Nanobody substitutions against an MmcQ/YjbR family DNA-binding protein

The site on this MmcQ/YjbR family DNA-binding protein from Hyphomicrobiales posed a problem of mixed chemistry. Two helices and an adjoining loop placed hydrophobic side chains beside charged ones and exposed backbone, so a binder had to cover the nonpolar surface without stranding the polar groups. All structures and outcomes described here were computed, and none was measured.

Target sequence: MMAEAFRDIALSFAGTSEQPHFERTAFRVRRIYATVPPDGLSANLCLDPDGQDHFVSLRPDLFSKVPNKWGDRGWTRLALPSADPDVVMSALLHAWRLAAA

Starting nanobody sequence: QVQLQESGGGLVQAGGSLRLSCAGSGRLSSFDQVAWFRQAPGKEREFVSSIRLSNGDTVYRDSVKGRFTIARDNAANAVYLQMNSLKPEDTAVYYCAAVDYRATALYWGQGTQVTVSS

A model of the two together, with the target as the first chain:
């Protein structure tokens, strides 16, 4: 998946806006739930630990825990180039749902 | 369980138009959002457009902006995708998906073929 397609999916969810966040692009509803670096090769998703475990177990080729304390709290890296849209949409929906709560 | 069905696909010449419809076995108003995706042979399924059912807000991929229009047909319990100025690169199987925010769930249709000849 290309970063532009990821952007389109994120912006489809209710109340989502796009904003700069340091060198990254961020997607926010009540709080930031996804970010994309300038190279567009990955995304970070704000999941909870249960959602992180689910997606990392489902697709360990795509998802990995961010290697810091934010990762311990649920921030999860998604590799974009090989990601299929239904997995991306499901993961984004989960991150959005937590942030919209 | 809700089942989605796409219709309105077919063969059309470049520059032509088609209207796709996404209808559910249950009420679409129970969902928060309907989206269209498409998948060309040998390619990944890609986002095309979405509509939020509560307020009519829409999103389009850049390559279809100005050519495609997504809208809700309240009377028909359906969402349609009007596709104008079709190009050969629009050839794909088109899928609708319904999104339930509360259940954090996605429901997919079976797809309808769109073929655009040059």
């Amino acid at each position: 998946m290309m970063a532009e397609a990821f952007r389109d999916i994120a912006l489809s969810f209710a109340g989502t806006s796009e904003q700069p966040h340091f060198e990254r692009t961020a997607f926010r509803v009540r709080r930031i739930y996804a970010t994309v670096p300038p190279d567009g090769l990955s995304a970070n998703l704000c999941l909870d630990p249960d959602g992180q475990d689910h997606f990392v177990s489902l697709r360990p080729d795509l998802f990995s825990k961010v290697p810091n304390k934010w990762g311990d709290r649920g921030w999860t890296r998604l590799a974009l180039p090989s990601a299929d849209p239904d997995v991306v949409m499901s993961a984004l929906l989960h991150a959005w749902r937590l942030a919209a709560a | 369980q809700v089942q989605l069905q796409e219709s309105g696909g077919g063969l059309v010449q470049a520059g032509g138009s088609l209207r796709l419809s996404c209808a559910g076995s249950g009420r679409l108003s129970s969902f928060d959002q309907v989206a269209w995706f498409r998948q060309a042979p040998g390619k990944e399924r890609e986002f095309v457009s979405s509509i939020r059912l509560s307020n009519g807000d829409t999103v389009y991929r850049d390559s279809v902006k100005g050519r495609f229009t997504i809208a809700r047909d309240n009377a028909a319990n359906a969402v349609y995708l009007q596709m104008n100025s079709l190009k050969p690169e629009d050839t794909a199987v088109y899928y609708c998906a319904a999104v339930d925010y509360r259940a954090t769930a996605l429901y997919w249709g079976q797809g309808t073929q769109v073929t655009v000849s040059s």

Numbering is sequential along each chain and follows no antibody scheme. At the start, framework residues F37, F47 and W108 lay against target D8, I9, S12, P85, D86 and M89, while CDR3 reached along the helix bearing L93, W96 and R97. Every substitution was made in the nanobody, and each variant was built on the running best and compared with it.

The first variant was A105→L, at a CDR3 alanine that only grazed target L93. Predicted affinity was much lower, and the starting design remained the running best. No reliable binding pose emerged, possibly because leucine needed more room than the loop could give.

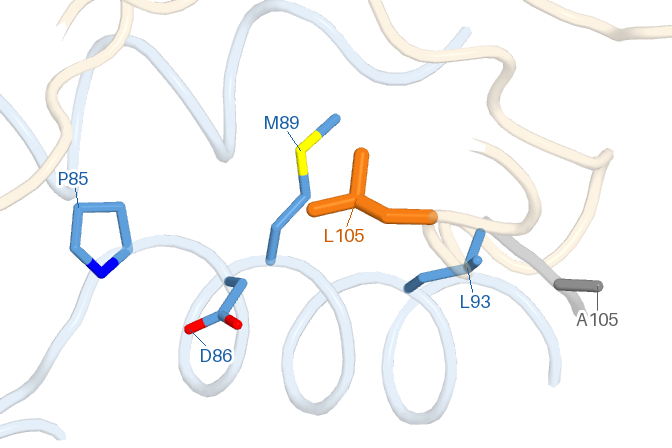
A105→L laid onto the earlier pose near target P85, D86, M89 and L93, with the old side chain gray, the new one orange and target residues blue. The close-ups each come from a single predicted structure, whose polar contacts are dashed; some don't hold up in repeat predictions, and the text doesn't count them.

In Q33→F/L106→V, the CDR1 glutamine had touched and hydrogen-bonded to target S12, and the CDR3 leucine had rested on target M89 and S90. The pair was predicted to be strongly beneficial and became the running best. F33 packed against S12, F13 and M89, while V106 kept only M89. Nanobody S50 gained a hydrogen bond to S12 and R52 one to the L11 backbone, and V59 reached L11, although F47 lost S12. The ring plausibly joined two hydrophobic patches while S50 took over the polar role, but neither substitution was tested alone.

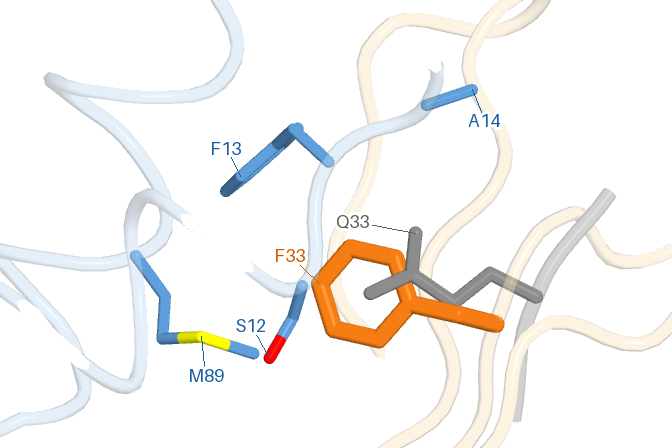
Q33→F with target S12, F13, A14 and M89.

R102→D reversed the charge of a CDR3 residue whose backbone hydrogen-bonded to target R97. This was predicted to be highly deleterious, and the complex could not be modelled with confidence. The contacts did not explain why, since aspartate could in principle have made the same backbone bond.

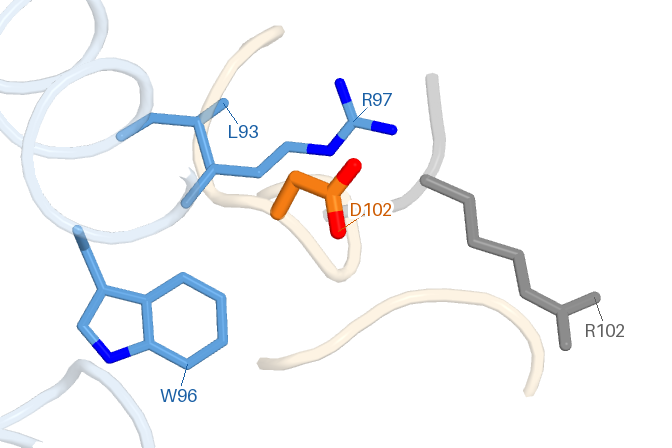
R102→D laid onto the earlier pose, with target L93, W96 and R97.

F33→R/T104→V replaced the ring lying on target S12, F13 and M89, along with a CDR3 threonine that touched target L93, H94 and R97 and hydrogen-bonded to R97. Predicted affinity fell sharply, leaving no dependable pose. Burying a charge against F13 and M89 was a likely cost, though this variant alone could not separate the two changes.

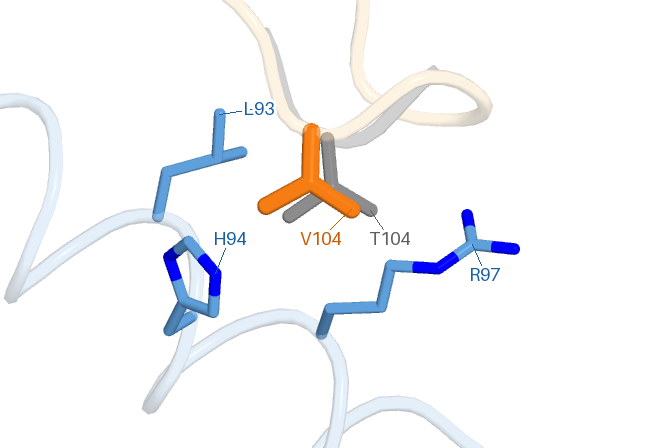
T104→V with target L93, H94 and R97.

S50→V/R52→K altered two CDR2 residues. The serine had hydrogen-bonded to target S12, and the arginine had bonded to the backbone of target L11 and S12 while resting on A14. The variant had far lower predicted affinity and no convincing pose. Valine lacks a hydroxyl, and lysine keeps the charge without arginine's broad array of donors, so either could have weakened this polar network.

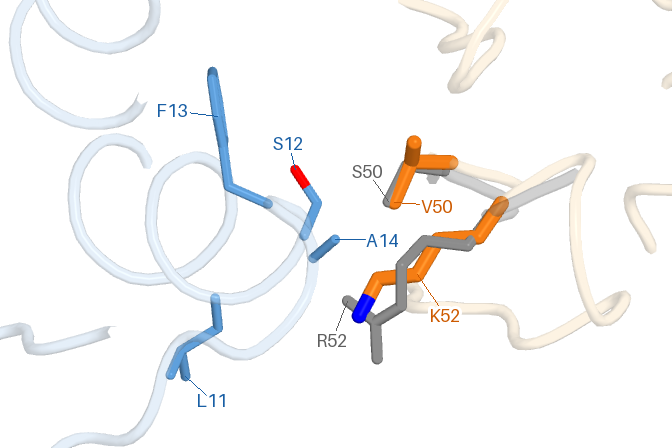
R52→K and S50→V with target L11, S12, F13 and A14.

F33→T/S50→R changed both the ring on target S12, F13 and M89 and the serine bonded to S12. The predicted effect was severely deleterious, with no trustworthy placement of the nanobody. Threonine probably covered too little of the hydrophobic patch, and arginine may have crowded a space that suited serine.

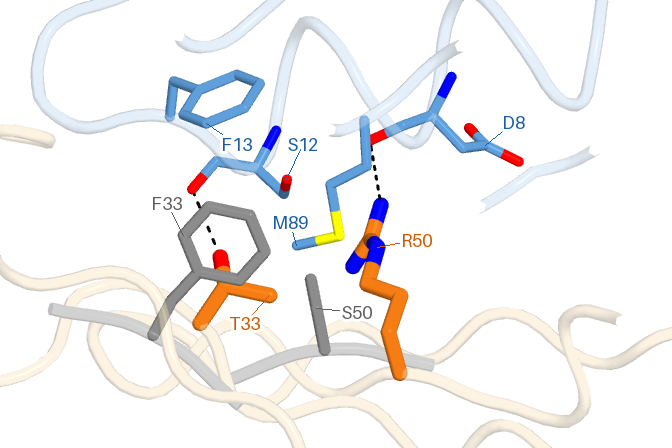
F33→T and S50→R with target D8, S12, F13 and M89.

R102→E/V106→L put an acid at the position whose backbone bonded to target R97, and restored leucine where valine touched target M89. Affinity was predicted to be much lower, and the pose was uncertain. Because leucine had been accommodated in the starting design and aspartate at 102 had been harmful alone, glutamate was the likelier cause.

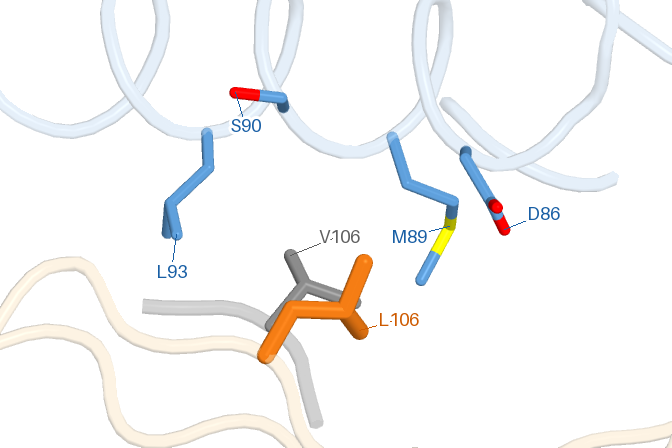
V106→L with target D86, M89, S90 and L93.

R52→L/R102→Q removed two arginines, the first engaging target L11, S12 and A14 and the second bonded through its backbone to target R97. Predicted affinity dropped steeply. The nanobody shifted, with L52 now against W96 and Q102 only brushing H94 and R97. Nanobody D32 gained a salt bridge to R97, but F37 and R45 lost target P85. Leucine's side chain cannot hydrogen-bond to the target backbone, which may have released the original pose.

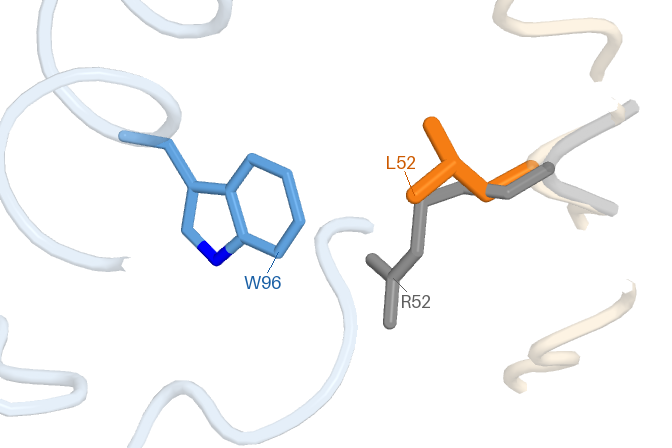
R52→L with target W96, the old binder laid onto the new pose.

V59→L/D100→Y enlarged a CDR2 valine that sat on target D8 and L11 and a CDR3 aspartate that scarcely reached target L93. Together they were predicted to be strongly deleterious, and no credible pose was found. Added bulk at either site might have kept the surfaces from closing.

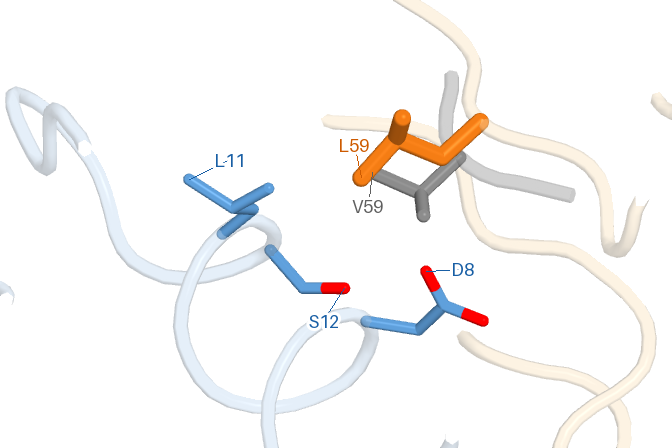
V59→L with target D8, L11 and S12.

R102→K/T104→V changed the arginine whose backbone bonded to target R97 and the threonine that bonded to R97 and touched L93 and H94. Predicted affinity was higher, and this variant became the running best. V104 packed on the same three residues without the hydrogen bond, K102 made only marginal contact with R97, and nanobody Y101 lost L93. Valine, similar in shape to threonine but nonpolar, may have better suited L93 and the aliphatic stem of R97, although lysine could have contributed. The result also pointed to F33→R as the likelier liability in F33→R/T104→V.

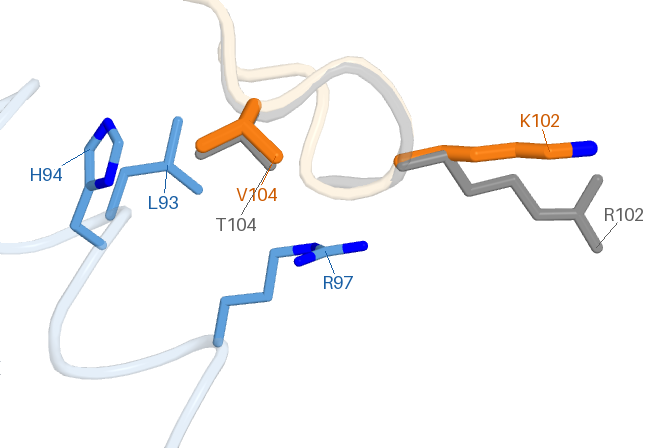
T104→V and R102→K with target L93, H94 and R97.

D57→N/K102→R neutralized a CDR2 aspartate with no persistent target contact and reverted the lysine that grazed target R97. The combination had much lower predicted affinity. Neither new residue held a stable contact, and nanobody Y101 regained target L93. These small differences did not account for so large a loss.

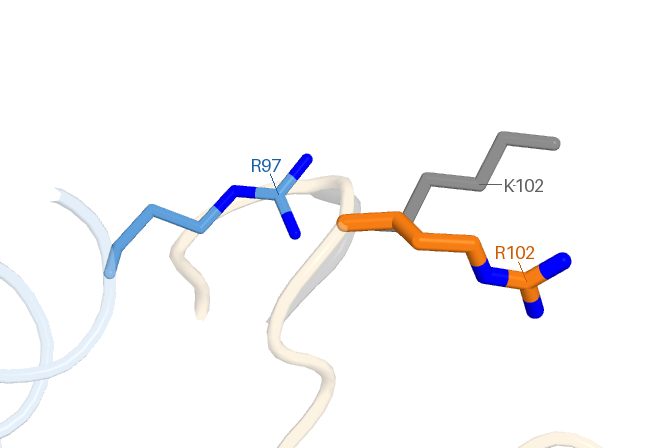
K102→R with target R97.

D32→N replaced a CDR1 aspartate that lightly touched target F13 and A14. It was predicted to be beneficial and was carried forward as the running best. N32 packed on F13 and hydrogen-bonded to the A14 backbone. Nanobody R52 also gained packing on F13, though it lost its bond to the S12 backbone, and R45 lost target P85. The amide likely helped by offering a hydrogen-bond donor at nearly the same size, with no charge to bury beside F13.

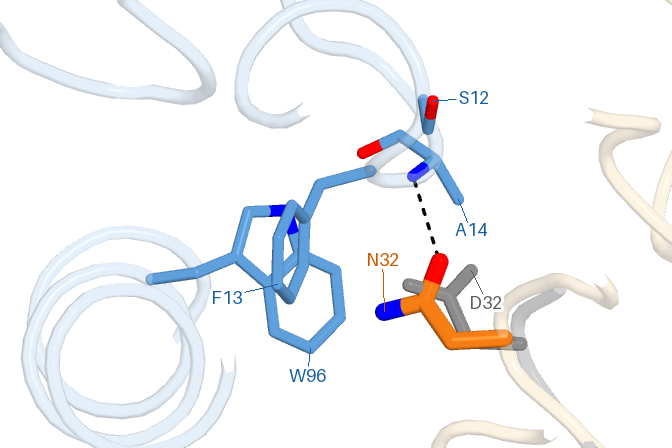
D32→N with target S12, F13, A14 and W96.

N32→H/V106→P exchanged the asparagine engaging target F13 and A14 and the valine on target M89. Predicted affinity was far lower. H32 nevertheless kept the A14 bond and touched F13, A14 and W96, while P106 touched D86 and M89. Among changes elsewhere, nanobody R52 lost its packing on F13 and its bond to the T16 backbone, and V104 lost L93. The larger histidine may have displaced R52, or proline may have distorted CDR3.

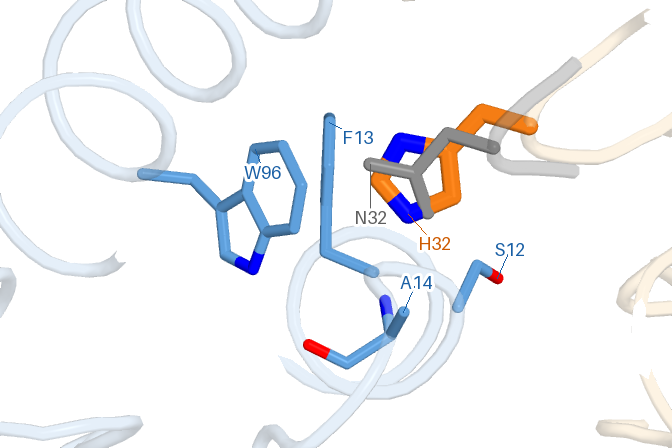
N32→H with target S12, F13, A14 and W96.

R52→E/V59→L replaced the valine on target D8 and L11 and the arginine, which by then bonded to the backbone of target L11, F13 and T16 and packed on F13 and A14. The change was predicted to be very deleterious. The pose moved, leaving E52 without a lasting contact and L59 on W96, and nanobody N32 lost F13 and A14. A carboxylate cannot donate hydrogen bonds to backbone carbonyls, a plausible cause, although V59→L had also appeared in an earlier unfavorable pair.

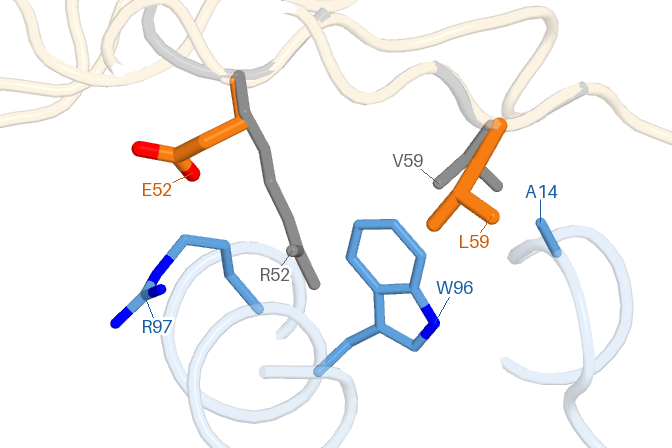
R52→E and V59→L with target A14, W96 and R97, the old binder laid onto the new pose.

F33→D/R52→M removed the ring on target S12, F13 and M89 and the arginine holding the target backbone from L11 to T16. A large loss of affinity was predicted, with no well-defined pose. Aspartate presumably brought charge into a nonpolar patch, while methionine offered length without arginine's donors.

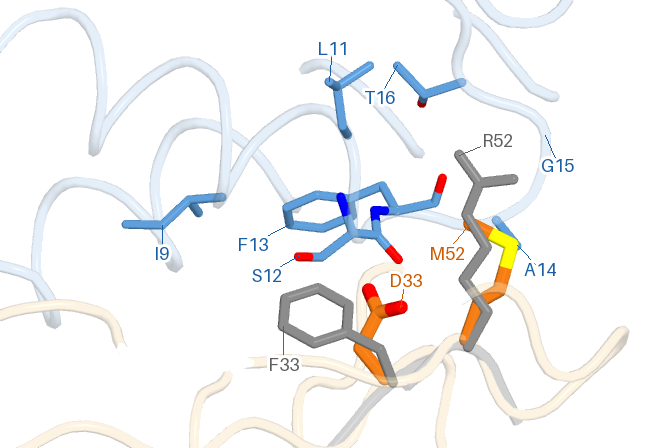
R52→M and F33→D laid onto the earlier pose, with target I9 and L11 through T16.

F33→Y/V106→E added a hydroxyl to the ring on target S12, F13 and M89 and put an acid in place of the valine on M89. Predicted affinity was much lower, and the nanobody had no reliable placement. The hydroxyl may have lacked room, or glutamate may have been ill suited to M89 and repelled by nearby target D86.

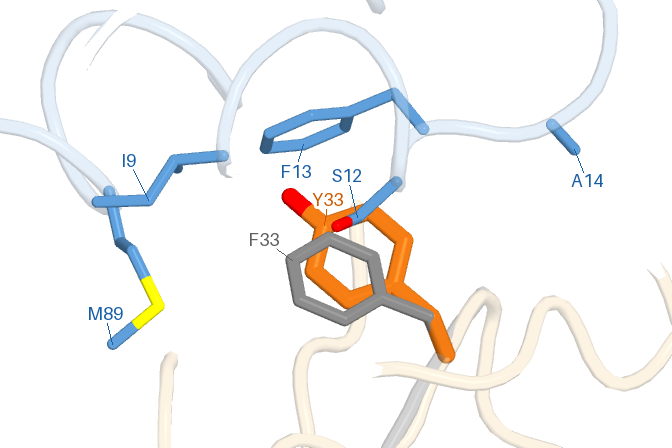
F33→Y laid onto the earlier pose, with target I9, S12, F13, A14 and M89.

The overall best design carried D32→N/Q33→F/R102→K/T104→V/L106→V. Its predicted affinity was much higher than that of the start, and its interface was modelled with confidence.

Final nanobody sequence: QVQLQESGGGLVQAGGSLRLSCAGSGRLSSFNFVAWFRQAPGKEREFVSSIRLSNGDTVYRDSVKGRFTIARDNAANAVYLQMNSLKPEDTAVYYCAAVDYKAVAVYWGQGTQVTVSS

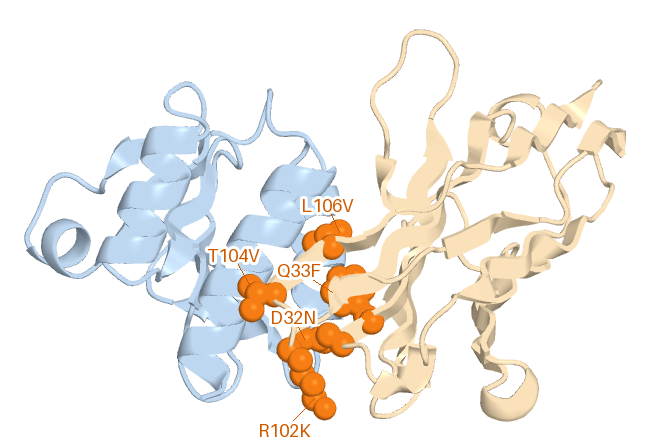
The final complex, with the target pale blue, the nanobody pale orange and side chains that differ from the start as orange spheres.

Taken together, the predictions favored a hydrophobic core around target I9, F13, P85 and M89, covered by nanobody F33, F37, F47 and W108, with W108 also hydrogen-bonding to D86. Compact valines at nanobody positions 59, 99, 104 and 106 met target L11, L93 and M89, and Y101 rested on W96 while its backbone bonded to R97. Along target L11 to T16, the predictions favored hydrogen-bond donors, namely a small neutral amide at nanobody position 32, serine at 50 and arginine at 52. Lysine was the preferred residue at 102, for reasons the contacts left unclear.

The predictions disfavored acids at 102, extra bulk at 105, polar or charged replacements for F33, any tested replacement of R52, leucine at 59, and proline or glutamate at 106. Of these, only R102→D and A105→L were tested alone, so the other warnings rested on paired substitutions.